# A helical minibinder against ribonuclease VapC

The target, bacterial ribonuclease VapC: MKGLDTNVLLRYFVADDSSQAVRAARFIKNNCTRETPGFINRIVLCELVWVLESAYGYARAEIVRLLEMMLRTAEFTVEDQAAAWAAVRHFAAGRCDFADALLALTNERAGCGSTVTFDRKATALAQFEPLK

The starting binder, 70 residues long: SKEVERRLKQTPSNYALAMKNAYKAYERAVEAARSGTSGGKTEADALREYKERLARTKRGFLKIVNLILS

In silico complex, binder last:
Amino acid sequence: MKGLDTNVLLRYFVADDSSQAVRAARFIKNNCTRETPGFINRIVLCELVWVLESAYGYARAEIVRLLEMMLRTAEFTVEDQAAAWAAVRHFAAGRCDFADALLALTNERAGCGSTVTFDRKATALAQFEPLK
Amino acid sequence: SKEVERRLKQTPSNYALAMKNAYKAYERAVEAARSGTSGGKTEADALREYKERLARTKRGFLKIVNLILS
């Protein structure tokens, strides 16, 4: 099973005319299958969202559509699919950054009652608790 | 360790791209405001939006760096 880094996924989803885009598409087609999917860890997932938004100017709805497509693609597997789906739903609701949602939901699945933070904007997500 | 080193090298490159594209978007917004094609947005609006984009980009970058180092 092969891990996919952020820039490989970027060339695959934000294809251009570069040789990197052709090579990424060929690698994924030839090496990511239902039987042996490409692995996407939580760091890569968070970085992908950030790059799409910050560097490529994707709207939140477009990023949500891409993430949902990735999660439904049998040729990809995500490190914690249940946490990733939950994070996408919270991100789509517009109350939080994707990385914050995934952090709190990963902690919740690890048995945390809440995640304590100084970030007041993050407390819009019920999984976060403000540190006084 | 080898994966962490590689990712720390790639993430700053994406940060540089994000900063470059934020500035390009700002330049286009200023030009639109000056030419009257901005839909009512002013140069002041363009600057405010640019500063807000910079702040979001920096915050997200630090979160990614923290994830890599954790």

The site centres on a target helix carrying Cys46, Glu47, Trp50, Val51, Ser54 and Ala55. Beside it lie Thr6, Asn7 and Leu10, and the acidic side chains of Asp5, Asp97, Asp100 and Asp119. Two binder helices cover this surface, and both touch the target's Trp50.

The structures and all effects on binding are a prediction model's presumably reasonable guesses, not measurements. Each design is made from the best one so far, called the reference, and compared with it. Mutations are always in the binder.

## The second helix and the patch beside Trp50

The first design has proline in place of Leu54 and phenylalanine in place of Lys58, two second-helix residues with no steady target contact. The pair is expected to hurt, so the starting binder remains the reference. No reliable bound arrangement emerges, plausibly because proline, lacking a backbone amide hydrogen, disrupts the helix.

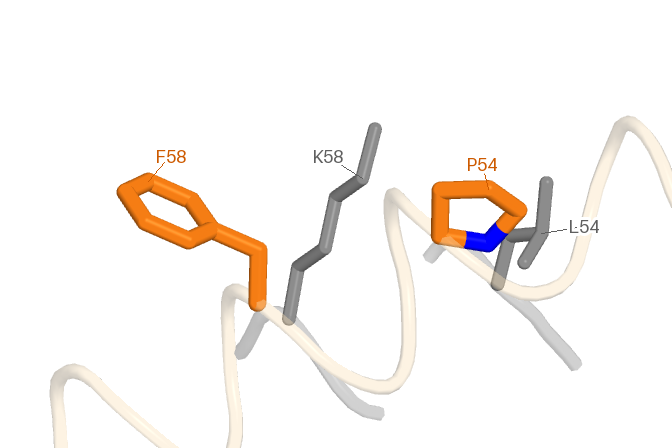
Proline in place of Leu54 and phenylalanine in place of Lys58, with old side chains gray and new ones orange; target residues, blue in close-ups, are too distant to appear here. Each close-up shows one of several predicted models, with close polar atoms joined by dashes; the discussion ignores those that don't recur across predictions.

Next comes phenylalanine in place of both Asn14 and Lys58. Of the two, only Asn14 engages the target, hydrogen bonding to Asn7 and resting against Trp50 and Val51. This design is expected to help greatly and becomes the reference. Phe14 lies against the target's Thr6, Asn7, Leu10, Glu47, Trp50 and Val51, while Phe58 makes no lasting contact and the binder's Arg7 loses its salt bridge to Glu47. Burying a ring in this partly hydrophobic patch probably outweighs the lost polar contacts, though the two mutations are not tested separately.

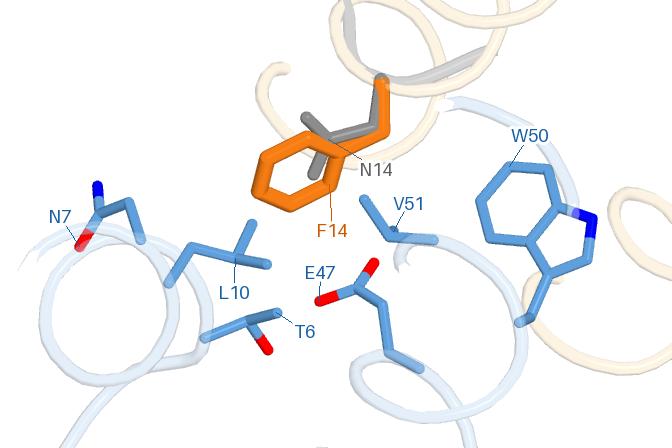
Phenylalanine in place of Asn14, among the target's Thr6, Asn7, Leu10, Glu47, Trp50 and Val51.

Serine in place of Gln10, tyrosine in place of Phe14 and valine in place of Ile68 arrive together. Gln10 hydrogen bonds to the target's Asp5 and Asn7, Phe14 fills the patch just described, and Ile68 grazes the target's Ile43. The combination is expected to hurt badly, and the binder cannot be placed with confidence. Serine may be too short for glutamine's hydrogen bonds, and the patch may have no room for a hydroxyl.

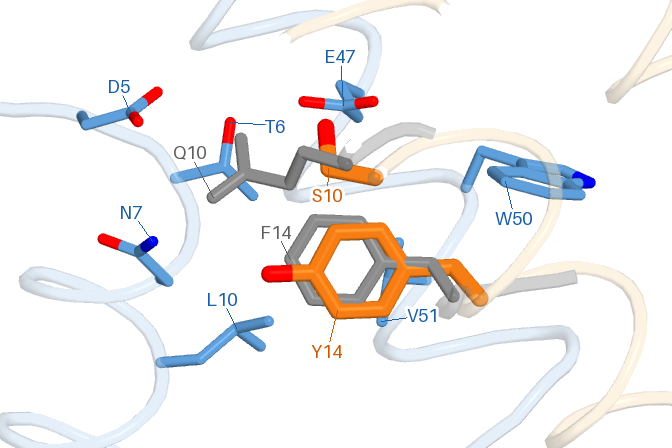
Tyrosine in place of Phe14 and serine in place of Gln10, near target residues including Asp5, Asn7 and Trp50.

## Along the target helix from Cys46 to Tyr56

Another design has alanine in place of Thr11, phenylalanine in place of Tyr15 and methionine in place of Ile64. All three original residues touch the target's Trp50; Thr11 also hydrogen bonds to Glu47, and Ile64 meets Cys46 and Glu47. Together the mutations are expected to hurt a great deal. Phe15 and Met64 keep the same partners and the binder's Leu67 gains contact with Ile43, but Ala11 hardly reaches the target. The lost hydrogen bond or methionine's flexibility could contribute, without either being established as the cause.

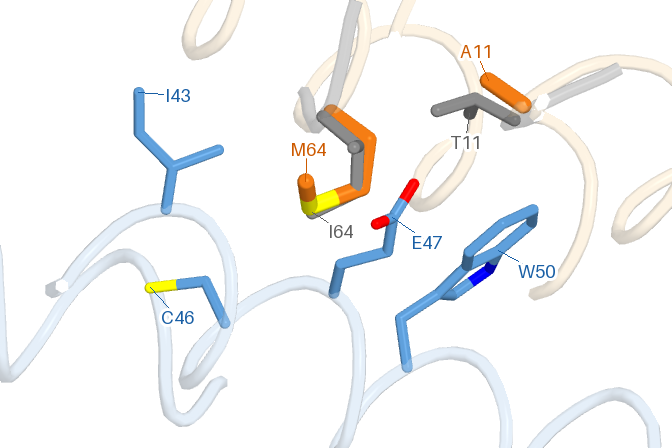
Methionine in place of Ile64 and alanine in place of Thr11, with the target's Ile43, Cys46, Glu47 and Trp50.

Phenylalanine in place of Tyr15 is then paired with valine in place of Ala33. Tyr15 leans on the target's Trp50, whereas Ala33 has no regular partner there. This is expected to hurt severely. Phe15 still meets Trp50, Val33 stays off the target, and the binder's Thr11 loses its packing against Trp50. Such small differences do not explain so large an effect.

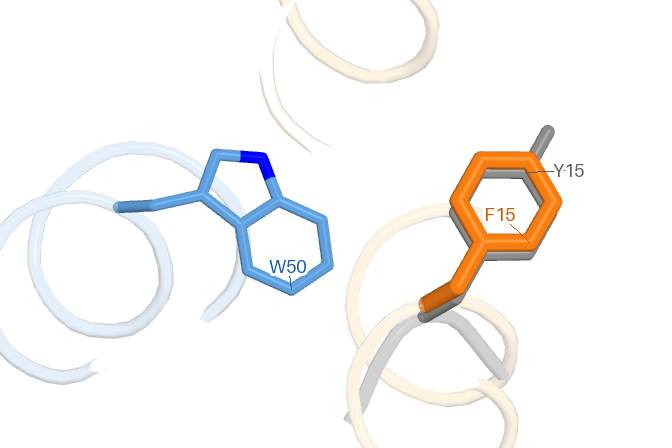
Phenylalanine in place of Tyr15, beside the target's Trp50.

The next design puts isoleucine in place of Arg7, leucine in place of Ala18 and tyrosine in place of Thr57. Arg7 pairs with the target's Asp5 and touches Ile43, Ala18 sits against Ser54 and Ala55, and Thr57 touches Ser54 and makes a backbone hydrogen bond to Trp50. These mutations are expected to hurt heavily, leaving no convincing model of the complex. Larger side chains may crowd the close approach to Ser54.

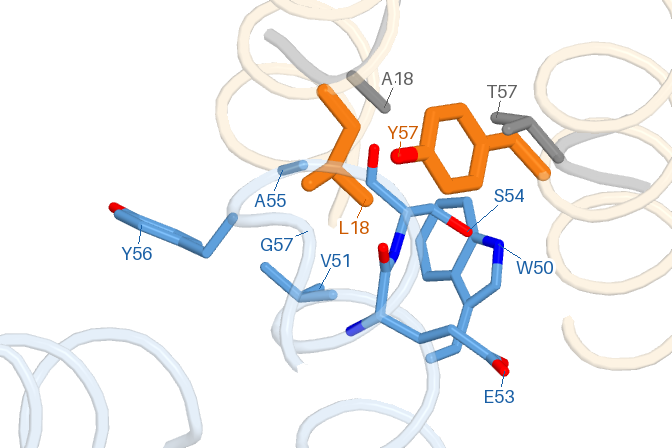
Tyrosine in place of Thr57 and leucine in place of Ala18, laid onto the reference's pose near target residues including Trp50, Ser54 and Ala55.

Now take tyrosine in place of Arg6, phenylalanine in place of Ala18 and tyrosine in place of Phe61. On the target, Arg6 forms a salt bridge with Asp5, Ala18 contacts Ser54 and Ala55, and Phe61 contacts Trp50. The set is expected to hurt greatly. The binder's position becomes uncertain, perhaps because a charge pair is gone or because a ring cannot fit where alanine's methyl sits.

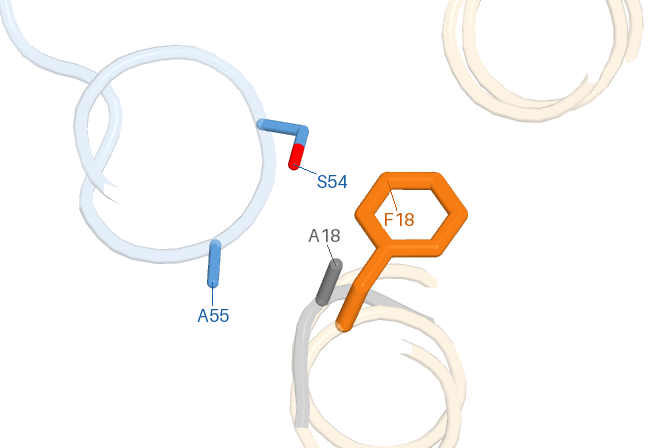
Phenylalanine in place of Ala18, by the target's Ser54 and Ala55.

Tryptophan in place of Thr11 comes with aspartate in place of Leu17. Thr11 contacts the target's Glu47 and Trp50, and Leu17 covers its Ala55 and Tyr56. This pairing is expected to hurt badly and gives no trustworthy pose. Tryptophan may be too bulky, and aspartate would bring a charge to a nonpolar contact.

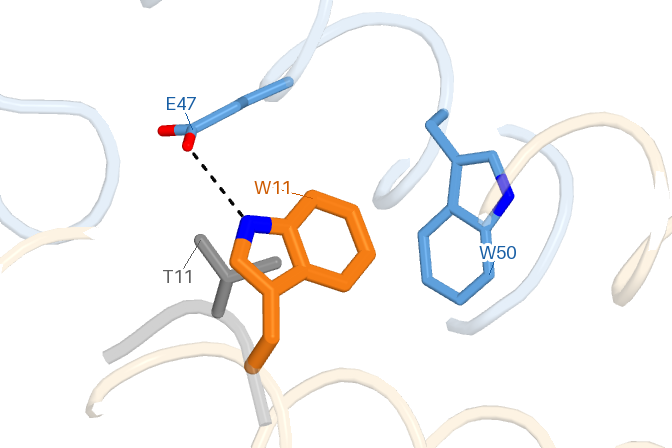
Tryptophan in place of Thr11, with the target's Glu47 and Trp50.

Serine in place of Ala18 and tyrosine in place of Thr57 change two residues that rest on the target's Ser54. They are expected to hurt a great deal, and again the binder finds no dependable placement. Every replacement of Ala18 has fared poorly, suggesting a preference for a small nonpolar residue, but each has come with other mutations.

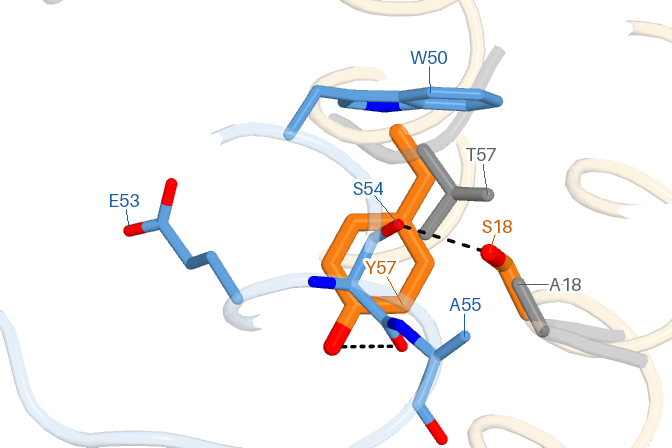
Serine in place of Ala18 and tyrosine in place of Thr57, with the target's Trp50, Glu53, Ser54 and Ala55.

The following design has isoleucine in place of Pro12, phenylalanine in place of Tyr15 and alanine in place of Ser35. Only Tyr15 has a steady target partner, Trp50. The three are expected to help greatly, and they join Phe14 and Phe58 in the new reference. Phe15 keeps the Trp50 contact, Ile12 and Ala35 add none, and the binder's Arg7 leaves Ile43, so the contacts offer little explanation. Since Phe15 also appears in two poor designs, a likelier reason is that removing proline steadies the first helix, perhaps aided by helix-favoring alanine.

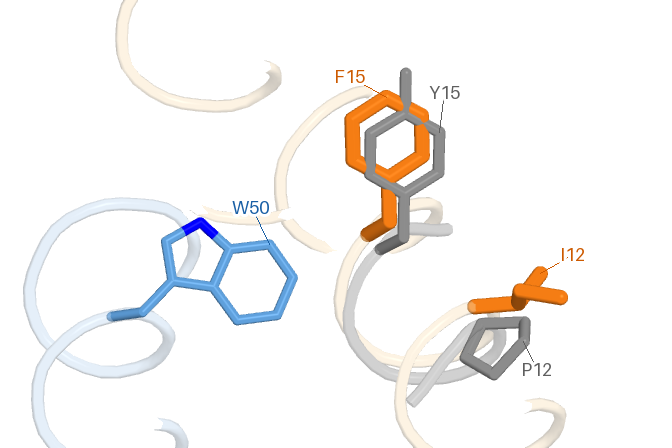
Phenylalanine in place of Tyr15 and isoleucine in place of Pro12, with the target's Trp50.

On this reference, alanine goes in place of both Thr11 and Glu52. Thr11 still hydrogen bonds to the target's Glu47 and touches Trp50, while Glu52 has no stable contact. The design is expected neither to help nor to hurt appreciably, and is not kept. Ala11 only brushes those two target residues, so threonine's hydrogen bond seems dispensable in this background.

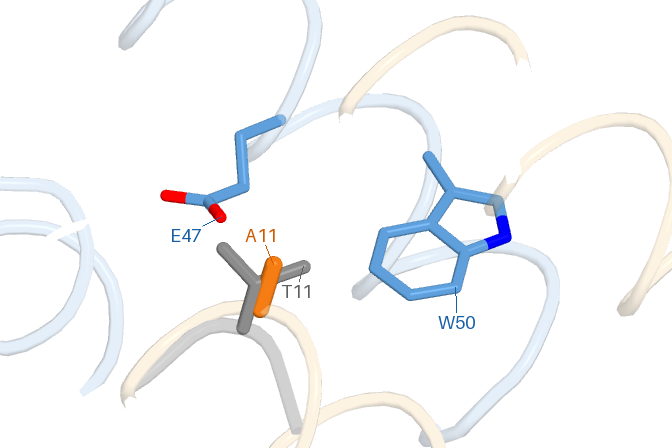
Alanine in place of Thr11, near the target's Glu47 and Trp50.

## The acidic residues and the edges of the site

Glycine in place of Arg6, leucine in place of Arg53 and methionine in place of Ile68 alter the periphery. Arg6 pairs with the target's Asp5, Arg53 hydrogen bonds to the backbone of Ser54, and Ile68 just reaches Ile43. This is expected to hurt severely. Met68 settles against Ile43, but Gly6 and Leu53 hold nothing on the target. The extra packing apparently cannot repay two lost polar contacts, and glycine may also loosen the helix.

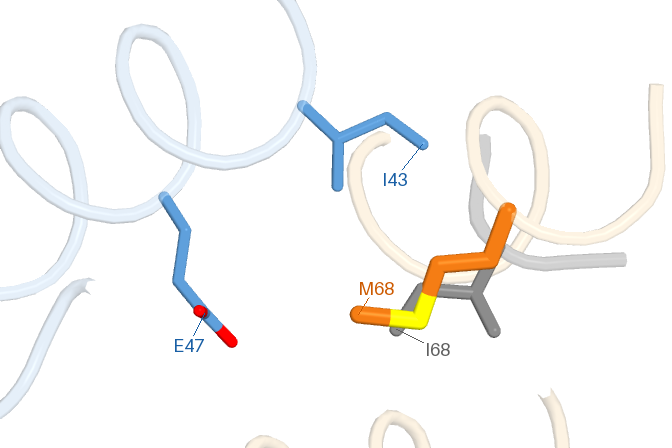
Methionine in place of Ile68, with the target's Ile43 and Glu47.

Threonine in place of Arg6 and asparagine in place of Arg7 come next. Both arginines form salt bridges with the target's Asp5, and in this reference Arg7 also reaches Glu47. The exchange is expected to hurt. Neither new residue keeps a steady contact, and the binder's Gln10 loses its hydrogen bond to Asp5. This acidic corner probably needs some positive charge opposite it.

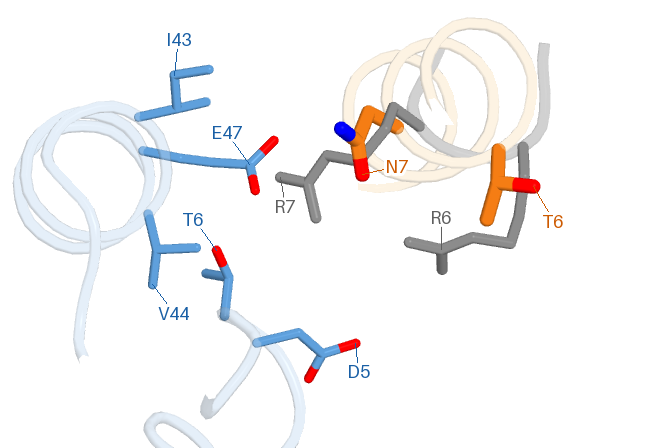
Asparagine in place of Arg7 and threonine in place of Arg6, facing the target's Asp5, Thr6, Ile43, Val44 and Glu47.

Another design has leucine in place of both Arg7, the partner of the target's Asp5 and Glu47, and Phe61, which lies on Trp50. It is expected to make little difference, and the reference stands. Leu7 has no steady contact, while Leu61 still meets Trp50. Elsewhere, the binder's Lys63 loses its salt bridge to Asp97, and its Arg59 no longer sits near the like charge of Lys121. These effects may offset each other, but Arg7 looks replaceable while Arg6 remains.

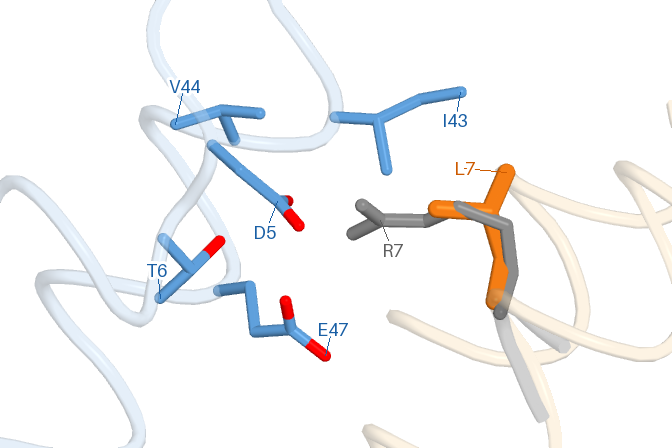
Leucine in place of Arg7, with the target's Asp5, Thr6, Ile43, Val44 and Glu47.

Aspartate in place of Asn21 is combined with glutamine in place of Lys63. Asn21 hydrogen bonds to the backbone of the target's Ala55, and Lys63 bridges Asp97 and Asp100. The two are expected to hurt greatly. Asp21 merely rests on Ala55, and Gln63 touches Ala99 and hydrogen bonds to Asp100. Aspartate cannot donate a hydrogen bond to a backbone carbonyl, nor can glutamine form salt bridges. These losses presumably outweigh any relief from the binder's Arg59 no longer lying close to the charge of Lys121.

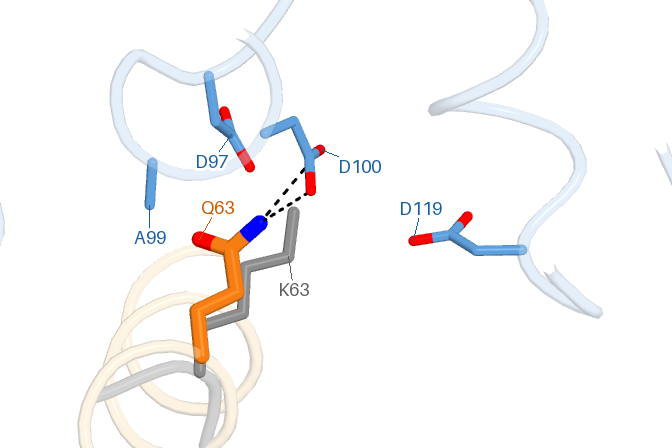
Glutamine in place of Lys63, near the target's Asp97, Ala99, Asp100 and Asp119.

Histidine in place of Gln10 accompanies glutamine in place of Arg59. Gln10 bonds to the target's Asp5 and Asn7; Arg59 pairs with Asp119 while lying against the positively charged Lys121. This design is expected to hurt. His10 retains only the Asp5 bond, and Gln59 loses hold of the target. Removing the repulsion seems not to cover the cost of a salt bridge and a hydrogen bond.

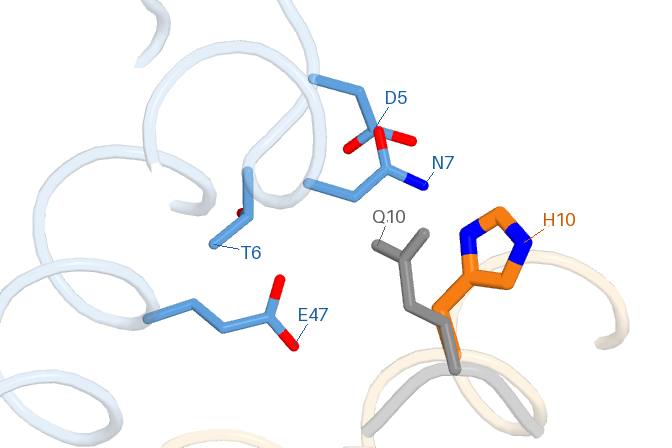
Histidine in place of Gln10, with the target's Asp5, Thr6, Asn7 and Glu47.

Methionine in place of Leu17 is tried with tryptophan in place of Thr57. Leu17 covers the target's Ala55 and Tyr56, and Thr57 contacts Trp50 and Ser54. The mutations are expected to hurt. Both new residues keep those partners, but the binder's Arg53 loses its hydrogen bond to the Ser54 backbone, possibly displaced by the large indole one helical turn away.

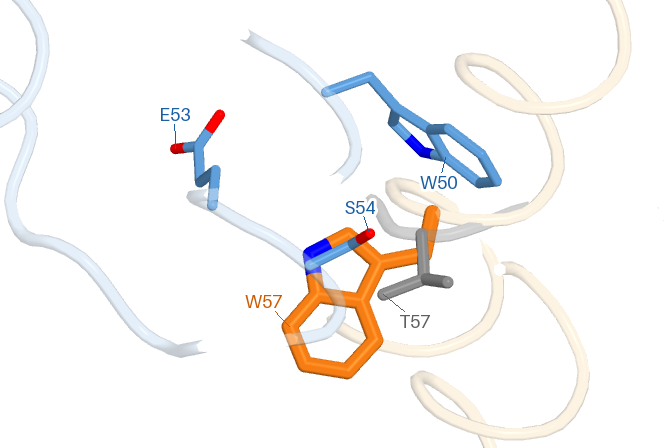
Tryptophan in place of Thr57, beside the target's Trp50, Glu53 and Ser54.

## The whole interface

The best design carries Ile12, Phe14, Phe15, Ala35 and Phe58. Together they are expected to help greatly relative to the start, and the interface is predicted with confidence.

Its sequence: SKEVERRLKQTISFFALAMKNAYKAYERAVEAARAGTSGGKTEADALREYKERLARTFRGFLKIVNLILS

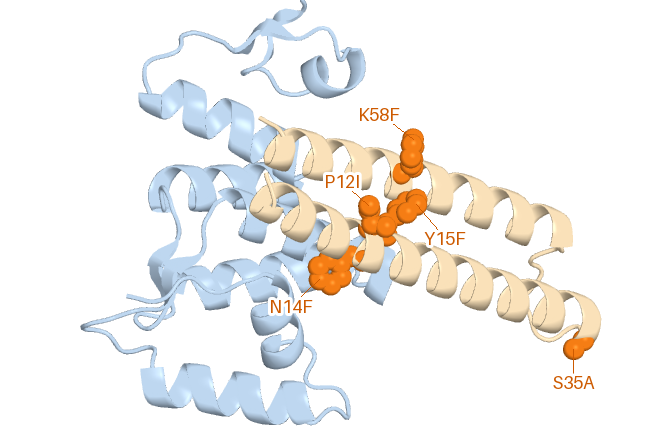
The final complex, with the target pale blue, the binder pale orange and side chains that differ from the start as orange spheres.

The predictions favor a hydrophobic centre around the target's Trp50. The binder's Phe14 fills the neighboring patch, supported by Phe15, Ile64 and a nonpolar residue at 61, where leucine also appears tolerable. A first helix without proline at 12 seems preferable. Against the target's Ser54 to Tyr56, the favored arrangement is nonpolar Leu17, small Ala18 and Thr57, and hydrogen bond donors at 21 and 53 for the target backbone.

Around that centre, the predictions favor positive charges opposite the target's aspartates: Arg6 for Asp5, Arg59 for Asp119, and Lys63 for Asp97 and Asp100, with Gln10 bonding to Asp5 and Asn7. The binder's Arg7 and Thr11 look less essential. Because the mutations come in groups, these assignments remain inferences, but they argue against bulk at binder positions 11, 18 and 57, acidic residues at 17 and 21, proline within the helices, and loss of positive charge at 6, 59 or 63.